# Side-chain swaps in a minibinder against AF_1993

The target is the uncharacterized protein AF_1993 from Archaeoglobus fulgidus.

Target sequence: NYYYEANYDKELVAYDEGVFNDRVHFTSELLGPGTYRIIAGGTGIVEDIEIIDRSGNVVAKHEDTTNLLYGSSNSFVVRVNYAPPNPGEEYEATIEIYRYVEK

Starting binder sequence: SKVRITIKIEADSPEEAKKLLEEILKFALELARKLGIYVRYRIKIEDGTIEIEIFVEAEDPEVAREFAKKIEQLAREIADQMGVKVEITIEVE

Folding the sequences together gives this model.
């Protein structure tokens, strides 16, 4: 992880945070081609990170990480789905998206 | 047609693994642009290994398979030149 970042600059392209008590999602703006780091956090459950193509189709669903390193030759949208740790419990949700650029 | 190429890179140094990854991605993106095909990729970095999954979608199944074959050939060739171990899996979906 740190090896990849040592040779690239990161540009923050999306950030959001909030406090919720129900299922919510974050949906990014349309992101251009490139390599991105998507970090979902907080005190709730991150259920998945979805990749959505320009036509609105979900082309990938990642349930195995909250720190995804992903790229595409086309534009795409990121959607992250959050849930409370227990029904009705208040939780924090955060999202950071960085675009990698060559140094 | 959909093809998934998984390349697991094991190198003595993280710099060698990163270099091979960058060469593979550079070639894959250039070839995808020339062939007019859509590629997506996921990179996983764990204890001394880098894994890249490349997802290819093309109308013509033969184009997708040819893309995957060329990526595999390049990855093995550069890995040999660098003395880096790779494991490559190609799956048709």
């Amino acid at each position: 992880n740190y090896y990849y970042e040592a040779n690239y600059d990161k540009e923050l392209v999306a950030y959001d945070e909030g406090v919720f008590n129900d299922r919510v999602h974050f949906t990014s703006e349309l992101l251009g081609p490139g390599t991105y780091r998507i970090i979902a956090g907080g005190t709730g459950i991150v259920e998945d990170i979805e990749i959505i193509d320009r036509s609105g189709n979900v082309v990938a669903k990642h349930e195995d990480t909250t720190n995804l390193l992903y790229g595409s030759s086309n534009s795409f949208v990121v959607r992250v789905n959050y849930a409370p740790p227990n029904p009705g419990e208040e939780y924090e949700a955060t999202i950071e998206i960085y675009r990698y650029v060559e140094k | 047609s959909k093809v998934r190429i998984t390349i697991k890179i094991e190198a003595d140094s993280p710099e060698e693994a990163k270099k091979l990854l960058e060469e593979i991605l550079k070639f894959a993106l250039e070839l995808a642009r020339k062939l007019g095909i859509y590629v997506r990729y996921r990179i996983k970095i764990e204890d001394g290994t880098i894994e890249i999954e490349i997802f290819v979608e093309a109308e013509d199944p033969e184009v997708a398979r040819e893309f995957a074959k060329k990526i595999e050939q390049l990855a093995r060739e550069i890995a040999d030149q660098m003395g880096v171990k790779v494991e490559i899996t190609i799956e048709v979906e």

All structures and binding effects here are computed, not measured, and may be mistaken.

## Trial 1: L21F + Y38T

Binder Leu21, in the first helix, rests against target Tyr4, and binder Tyr38, in the second strand, lies against target Asn74. Predicted binding is stronger with the two swaps, and this design becomes the parent sequence.

Phe21 keeps the contact with Tyr4, while Thr38 forms a hydrogen bond to Asn74. A small hydroxyl-bearing side chain may suit that amide better than a large ring, although neither swap is tested alone.

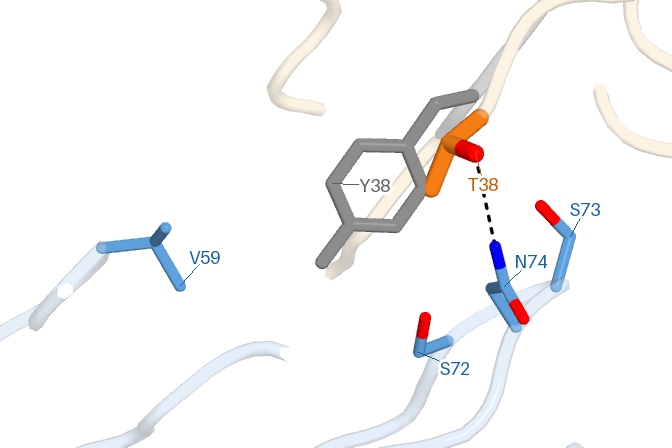
Y38T near target Val59, Ser72, Ser73 and Asn74, with the old side chain gray, the new one orange and target residues blue. Each close-up shows one of several predicted models, with close polar atoms joined by dashes; the text follows the consensus of the predictions, so the two can differ.

## Trial 2: F21L + R40M

Binder Phe21 touches target Tyr4. Arg40, in the binder's second strand, lies against target Val59 and Tyr70 and hydrogen-bonds to Tyr70 and the Val59 backbone. The modelled interaction is essentially unchanged, so the parent sequence stays.

Leu21 only grazes Tyr4, and Met40 covers Val59 and Tyr70 without hydrogen bonds. Nonpolar contact may therefore supply much of what position 40 contributes.

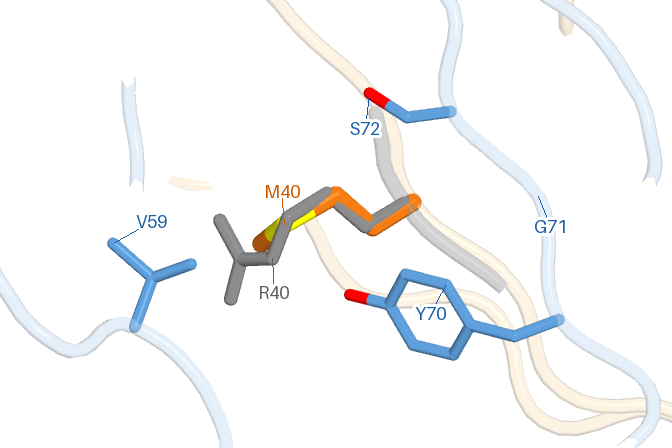
R40M beside target Val59, Tyr70, Gly71 and Ser72.

## Trial 3: F21L + I45F

Binder Phe21 contacts target Tyr4, as does Ile45 in the binder's second strand, which also meets target Asn1. The pair is predicted to strengthen binding slightly and is carried forward.

Leu21 stays against Tyr4, while Phe45 keeps the isoleucine's contacts and reaches target Leu69. The added hydrophobic contact could account for the small gain.

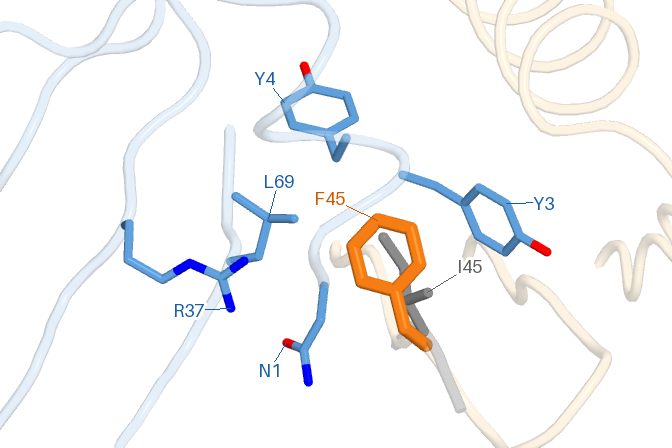
I45F among target Asn1, Tyr3, Tyr4, Arg37 and Leu69.

## Trial 4: E15L + F45I

Glu15, in the binder's first helix, has no stable target contact, while binder Phe45 touches target Asn1, Tyr4 and Leu69. Predicted binding remains about the same, and neither swap is kept.

Leu15 meets target Tyr3 and binder Lys18 picks up Tyr4, but Ile45 merely brushes Leu69. Gains along the helix may offset losses on the strand.

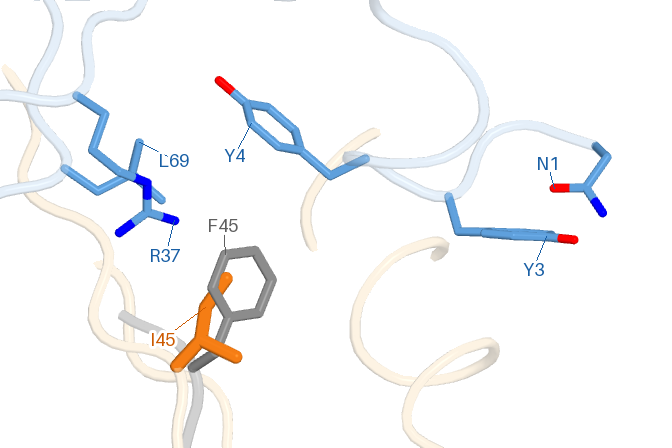
F45I with target Asn1, Tyr3, Tyr4, Arg37 and Leu69.

## Trial 5: Y41N + F45W

Tyr41, central to the binder's second strand, lies over target Thr35, Gly71 and Ser72, hydrogen-bonds to Thr35 and pairs backbone to backbone with Gly71. Binder Phe45 contacts target Asn1, Tyr4 and Leu69. The modelled interaction gets much weaker, and the parent sequence is retained.

The binder cannot be placed reliably on the target, so its new contacts are unknown. Asparagine may be too small to replace the tyrosine ring, tryptophan may be too bulky at position 45, or both.

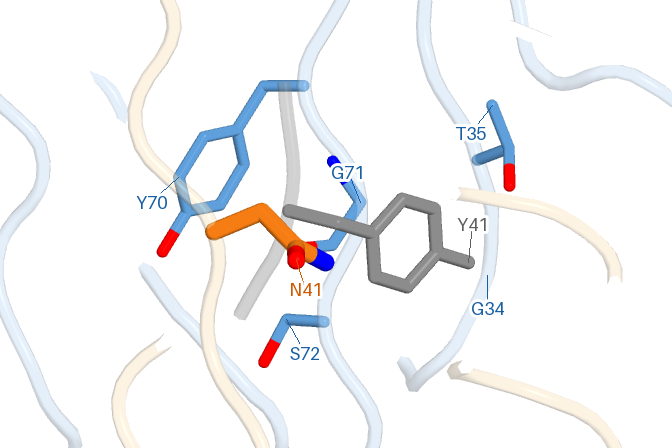
Y41N with target Gly34, Thr35, Tyr70, Gly71 and Ser72.

## Trial 6: F45I + F55Y

Binder Phe45 sits against target Asn1, Tyr4 and Leu69, whereas Phe55, in the binder's third strand, makes no consistent target contact. There is little change in predicted binding, and the parent sequence stands.

Ile45 touches target Tyr4 and Glu5, and Tyr55 gains no contact. Elsewhere, binder Val39 and Tyr41 add hydrogen bonds to the target, while binder Arg42 loses its bond to target His62. These shifts may roughly cancel.

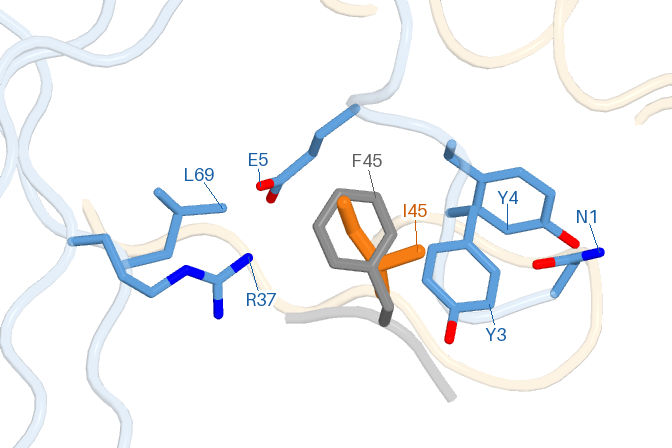
F45I near target Asn1, Tyr3, Tyr4, Glu5 and Leu69.

## Trial 7: R4E + F45I

Arg4, in the binder's first strand, has no lasting target contact, and binder Phe45 again starts against target Asn1, Tyr4 and Leu69. Together the swaps are predicted to strengthen binding, and both enter the parent sequence.

Binder Glu4 also stays out of contact, and Ile45 keeps Asn1 and Tyr4. Binder Arg42 now rests against target His62 instead of hydrogen-bonding to it. Because F45I brings no gain with its partners in trials 4 and 6, the charge reversal may contribute, but the contacts do not explain how.

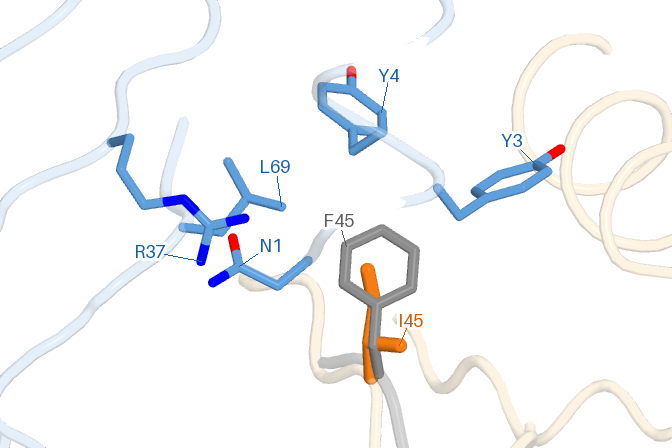
F45I alongside target Asn1, Tyr3, Tyr4, Arg37 and Leu69.

## Trial 8: E4R + L25F

Neither binder Glu4 nor Leu25, in the binder's first helix, steadily touches the target. Predicted binding is far weaker after the swaps, and both are discarded.

Binder Arg4 makes no stable contact, and Phe25 scarcely reaches target Tyr4. Binder Leu21 shifts from target Tyr4 to Tyr3, binder Glu22 loses its hydrogen bond to target Tyr8, and binder Leu29 leaves target Ser73. The larger ring plausibly displaces the helix, though the return of Arg4 may also cost something.

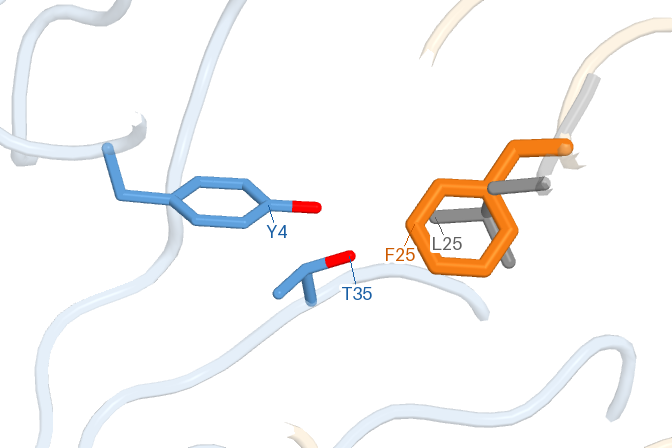
L25F near target Tyr4 and Thr35.

## Trial 9: E22G + I43L

Glu22, in the binder's first helix, hydrogen-bonds to target Tyr8. Ile43, in its second strand, touches target Tyr4 and Leu69 and pairs with the Leu69 backbone. The modelled interaction gets weaker, leaving the parent sequence in place.

Leu43 preserves the isoleucine's contacts, but Gly22 loses the bond to Tyr8 and only skims target Tyr3. Binder Pro14, Lys18 and Leu21 also lose or change partners. Glycine lacks a side chain and tends to destabilize helices, which may explain the rearrangement, although I43L could contribute too.

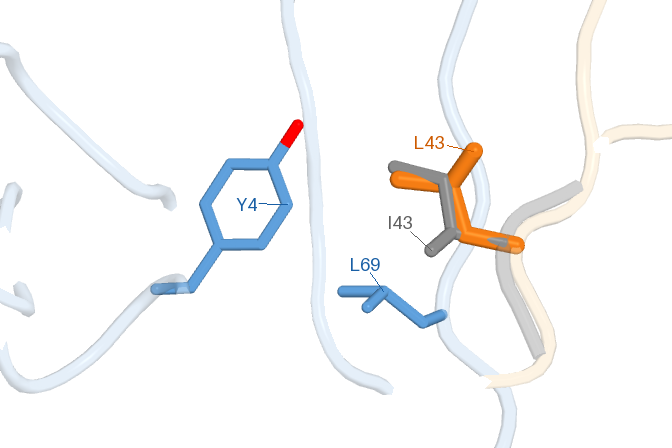
I43L beside target Tyr4 and Leu69.

## Trial 10: E4R + I37Y

Binder Glu4 lacks a steady target contact, and Ile37, in the loop before the binder's second strand, just brushes target Ser73. This combination is predicted to weaken binding and is not kept.

Binder Arg4 gains no contact and Tyr37 touches Ser73 just as lightly, so the contacts offer no explanation. E4R is shared with trial 8, hinting at a preference for glutamate without isolating it.

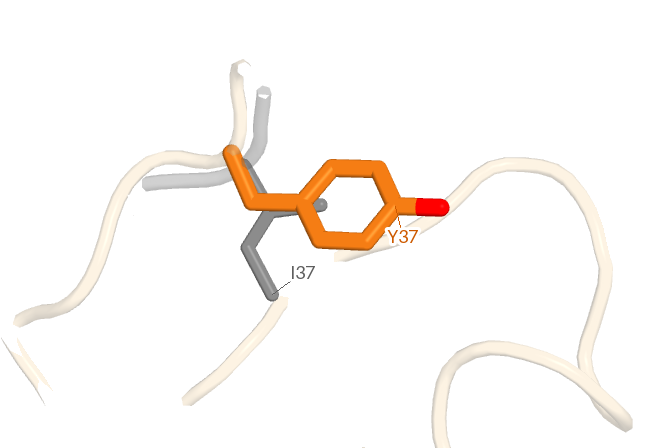
I37Y, with no target residue close enough to be drawn.

## Trial 11: K18F + K70R

Lys18, in the binder's first helix, touches target Asn7, while Lys70, in its second helix, has no regular target contact. The modelled interaction gets stronger, and the parent sequence takes on both swaps.

Phe18 lies against target Tyr3, Tyr4, Asn7 and Tyr8, and binder Arg70 stays out of contact. An aromatic ring suits this tyrosine-rich patch, making Phe18 the likelier source of the gain, though the swaps are not separated.

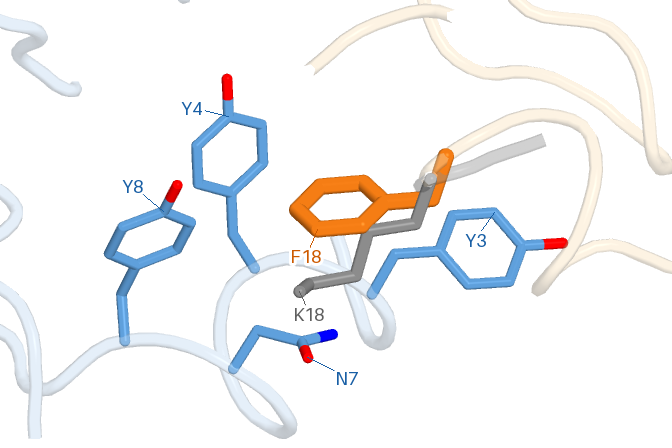
K18F among target Tyr3, Tyr4, Asn7 and Tyr8.

## Trial 12: T38F + T49R

Binder Thr38 touches and hydrogen-bonds to target Asn74. Thr49, in the binder's third strand, has no stable target contact. Predicted binding is slightly weaker, so the parent sequence is unchanged.

Phe38 contacts Asn74 without the hydrogen bond, and Arg49 finds no partner. New contacts from binder Gly48 and Ile50 to target Tyr3, and a bond from binder Arg40 to target Tyr70, do not compensate. As in trial 1, the result is consistent with Asn74 favoring a small polar neighbor over a ring.

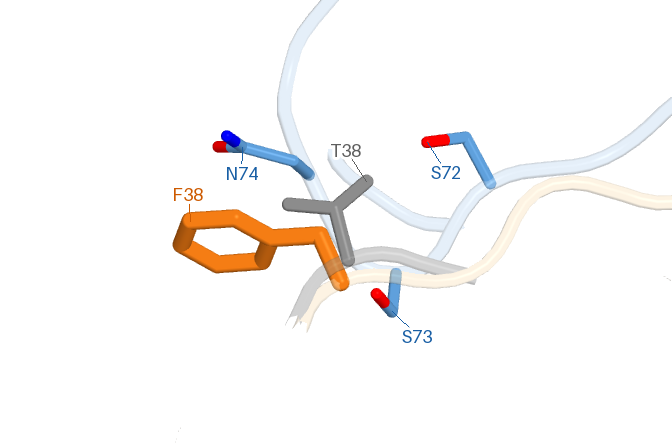
T38F next to target Ser72, Ser73 and Asn74.

## Trial 13: V39I + I50F

Val39, in the binder's second strand, hydrogen-bonds through its backbone to target Ser73, and Ile50, in its third strand, has no persistent target contact. The swaps are predicted to strengthen binding slightly, and both are adopted.

Ile39 keeps the pairing with Ser73, and its backbone also bonds to target Ser72. Phe50 reaches target Tyr3. Binder Arg40 gains hydrogen bonds to target Val59 and Tyr70, and binder Tyr41 to target Gly34, while binder Phe18 loses target Tyr8. The new aromatic contact and a better-seated strand may both help.

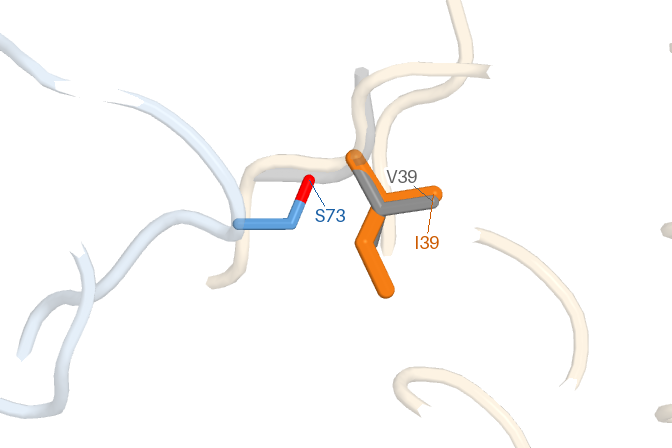
V39I beside target Ser73.

## Trial 14: E22W + I39S + I43L

Binder Glu22 touches and hydrogen-bonds to target Tyr8. The backbone of binder Ile39 bonds to target Ser72 and Ser73, and binder Ile43 contacts target Tyr4 and Leu69. With all three swaps, predicted binding is much weaker, and none is carried forward.

Trp22 spreads over target Tyr8, Thr35 and Tyr100 but lacks the hydrogen bond. Ser39 loses Ser72 and Leu43 loses Tyr4, although both keep their backbone pairing. Binder Phe18 trades target Tyr3 and Asn7 for Glu5 and Tyr8. Tryptophan may push the helix aside, and replacing two β-branched isoleucines may destabilize the strand.

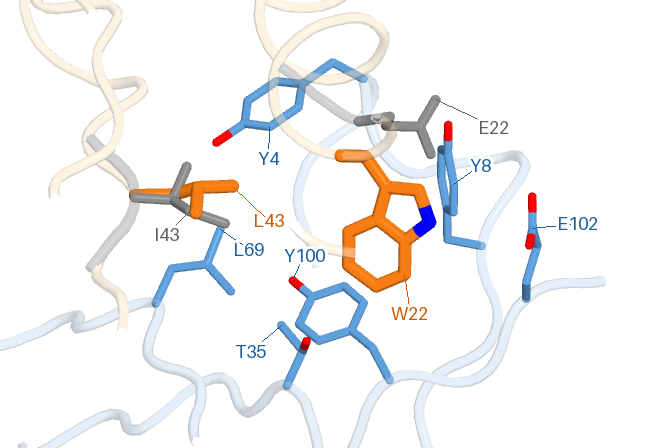
E22W and I43L with target Tyr4, Tyr8, Thr35, Leu69, Tyr100 and Glu102.

## Trial 15: I45S

Binder Ile45 rests against target Asn1, Tyr3 and Tyr4. The modelled interaction holds about steady, and the parent sequence keeps isoleucine.

Ser45 hydrogen-bonds to Asn1 in place of those contacts. Binder Glu15 and Phe18 pick up target Tyr3 and Tyr8, respectively, while binder Arg40 loses its hydrogen bonds to the target. This lone swap suggests that position 45 does not need hydrophobic bulk.

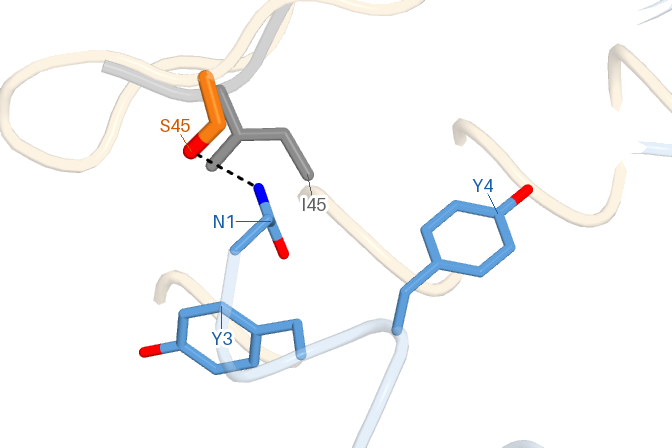
I45S near target Asn1, Tyr3 and Tyr4.

## Final design

The best design is the one from trial 13, which differs from the start by R4E + K18F + Y38T + V39I + I50F + K70R. Its predicted binding is far stronger than the starting binder's, and its interface is modelled with confidence.

Final binder sequence: SKVEITIKIEADSPEEAFKLLEEILKFALELARKLGITIRYRIKIEDGTFEIEIFVEAEDPEVAREFAKRIEQLAREIADQMGVKVEITIEVE

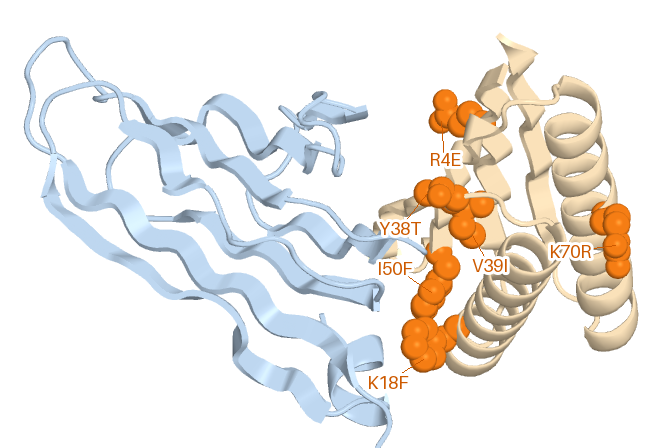
The whole final complex, with the target pale blue, the binder pale orange and side chains that differ from the start as orange spheres.

## What the target wants from a binder

The predictions favor a binder strand whose backbone at positions 39, 41 and 43 pairs with target Ser73, Gly71 and Leu69. Along this strand they favor β-branched hydrophobic residues at 39 and 43, tyrosine at 41 against target Thr35, and a small hydrogen-bonding residue at 38 facing target Asn74. Binder Arg42 forms a salt bridge with target Asp64 but is never varied. Positions 40 and 45 appear more tolerant, accepting arginine or methionine at 40 and isoleucine, phenylalanine or serine at 45.

Against the target's Tyr3, Tyr4 and Tyr8 patch, the predictions favor aromatic rings at binder positions 18 and, more tentatively, 50, with binder Glu22 hydrogen-bonding to Tyr8. Glutamate at binder position 4 also accompanies stronger predicted binding, for no evident structural reason.

The predictions disfavor designs that replace binder Glu22 with glycine or tryptophan while giving up β-branching at 43, or that combine Y41N with F45W. They also disfavor aromatic rings at binder position 25 or 37 alongside Arg4 and, slightly, phenylalanine at 38. Each of these cautions comes from combined swaps, so the share of any single residue remains uncertain.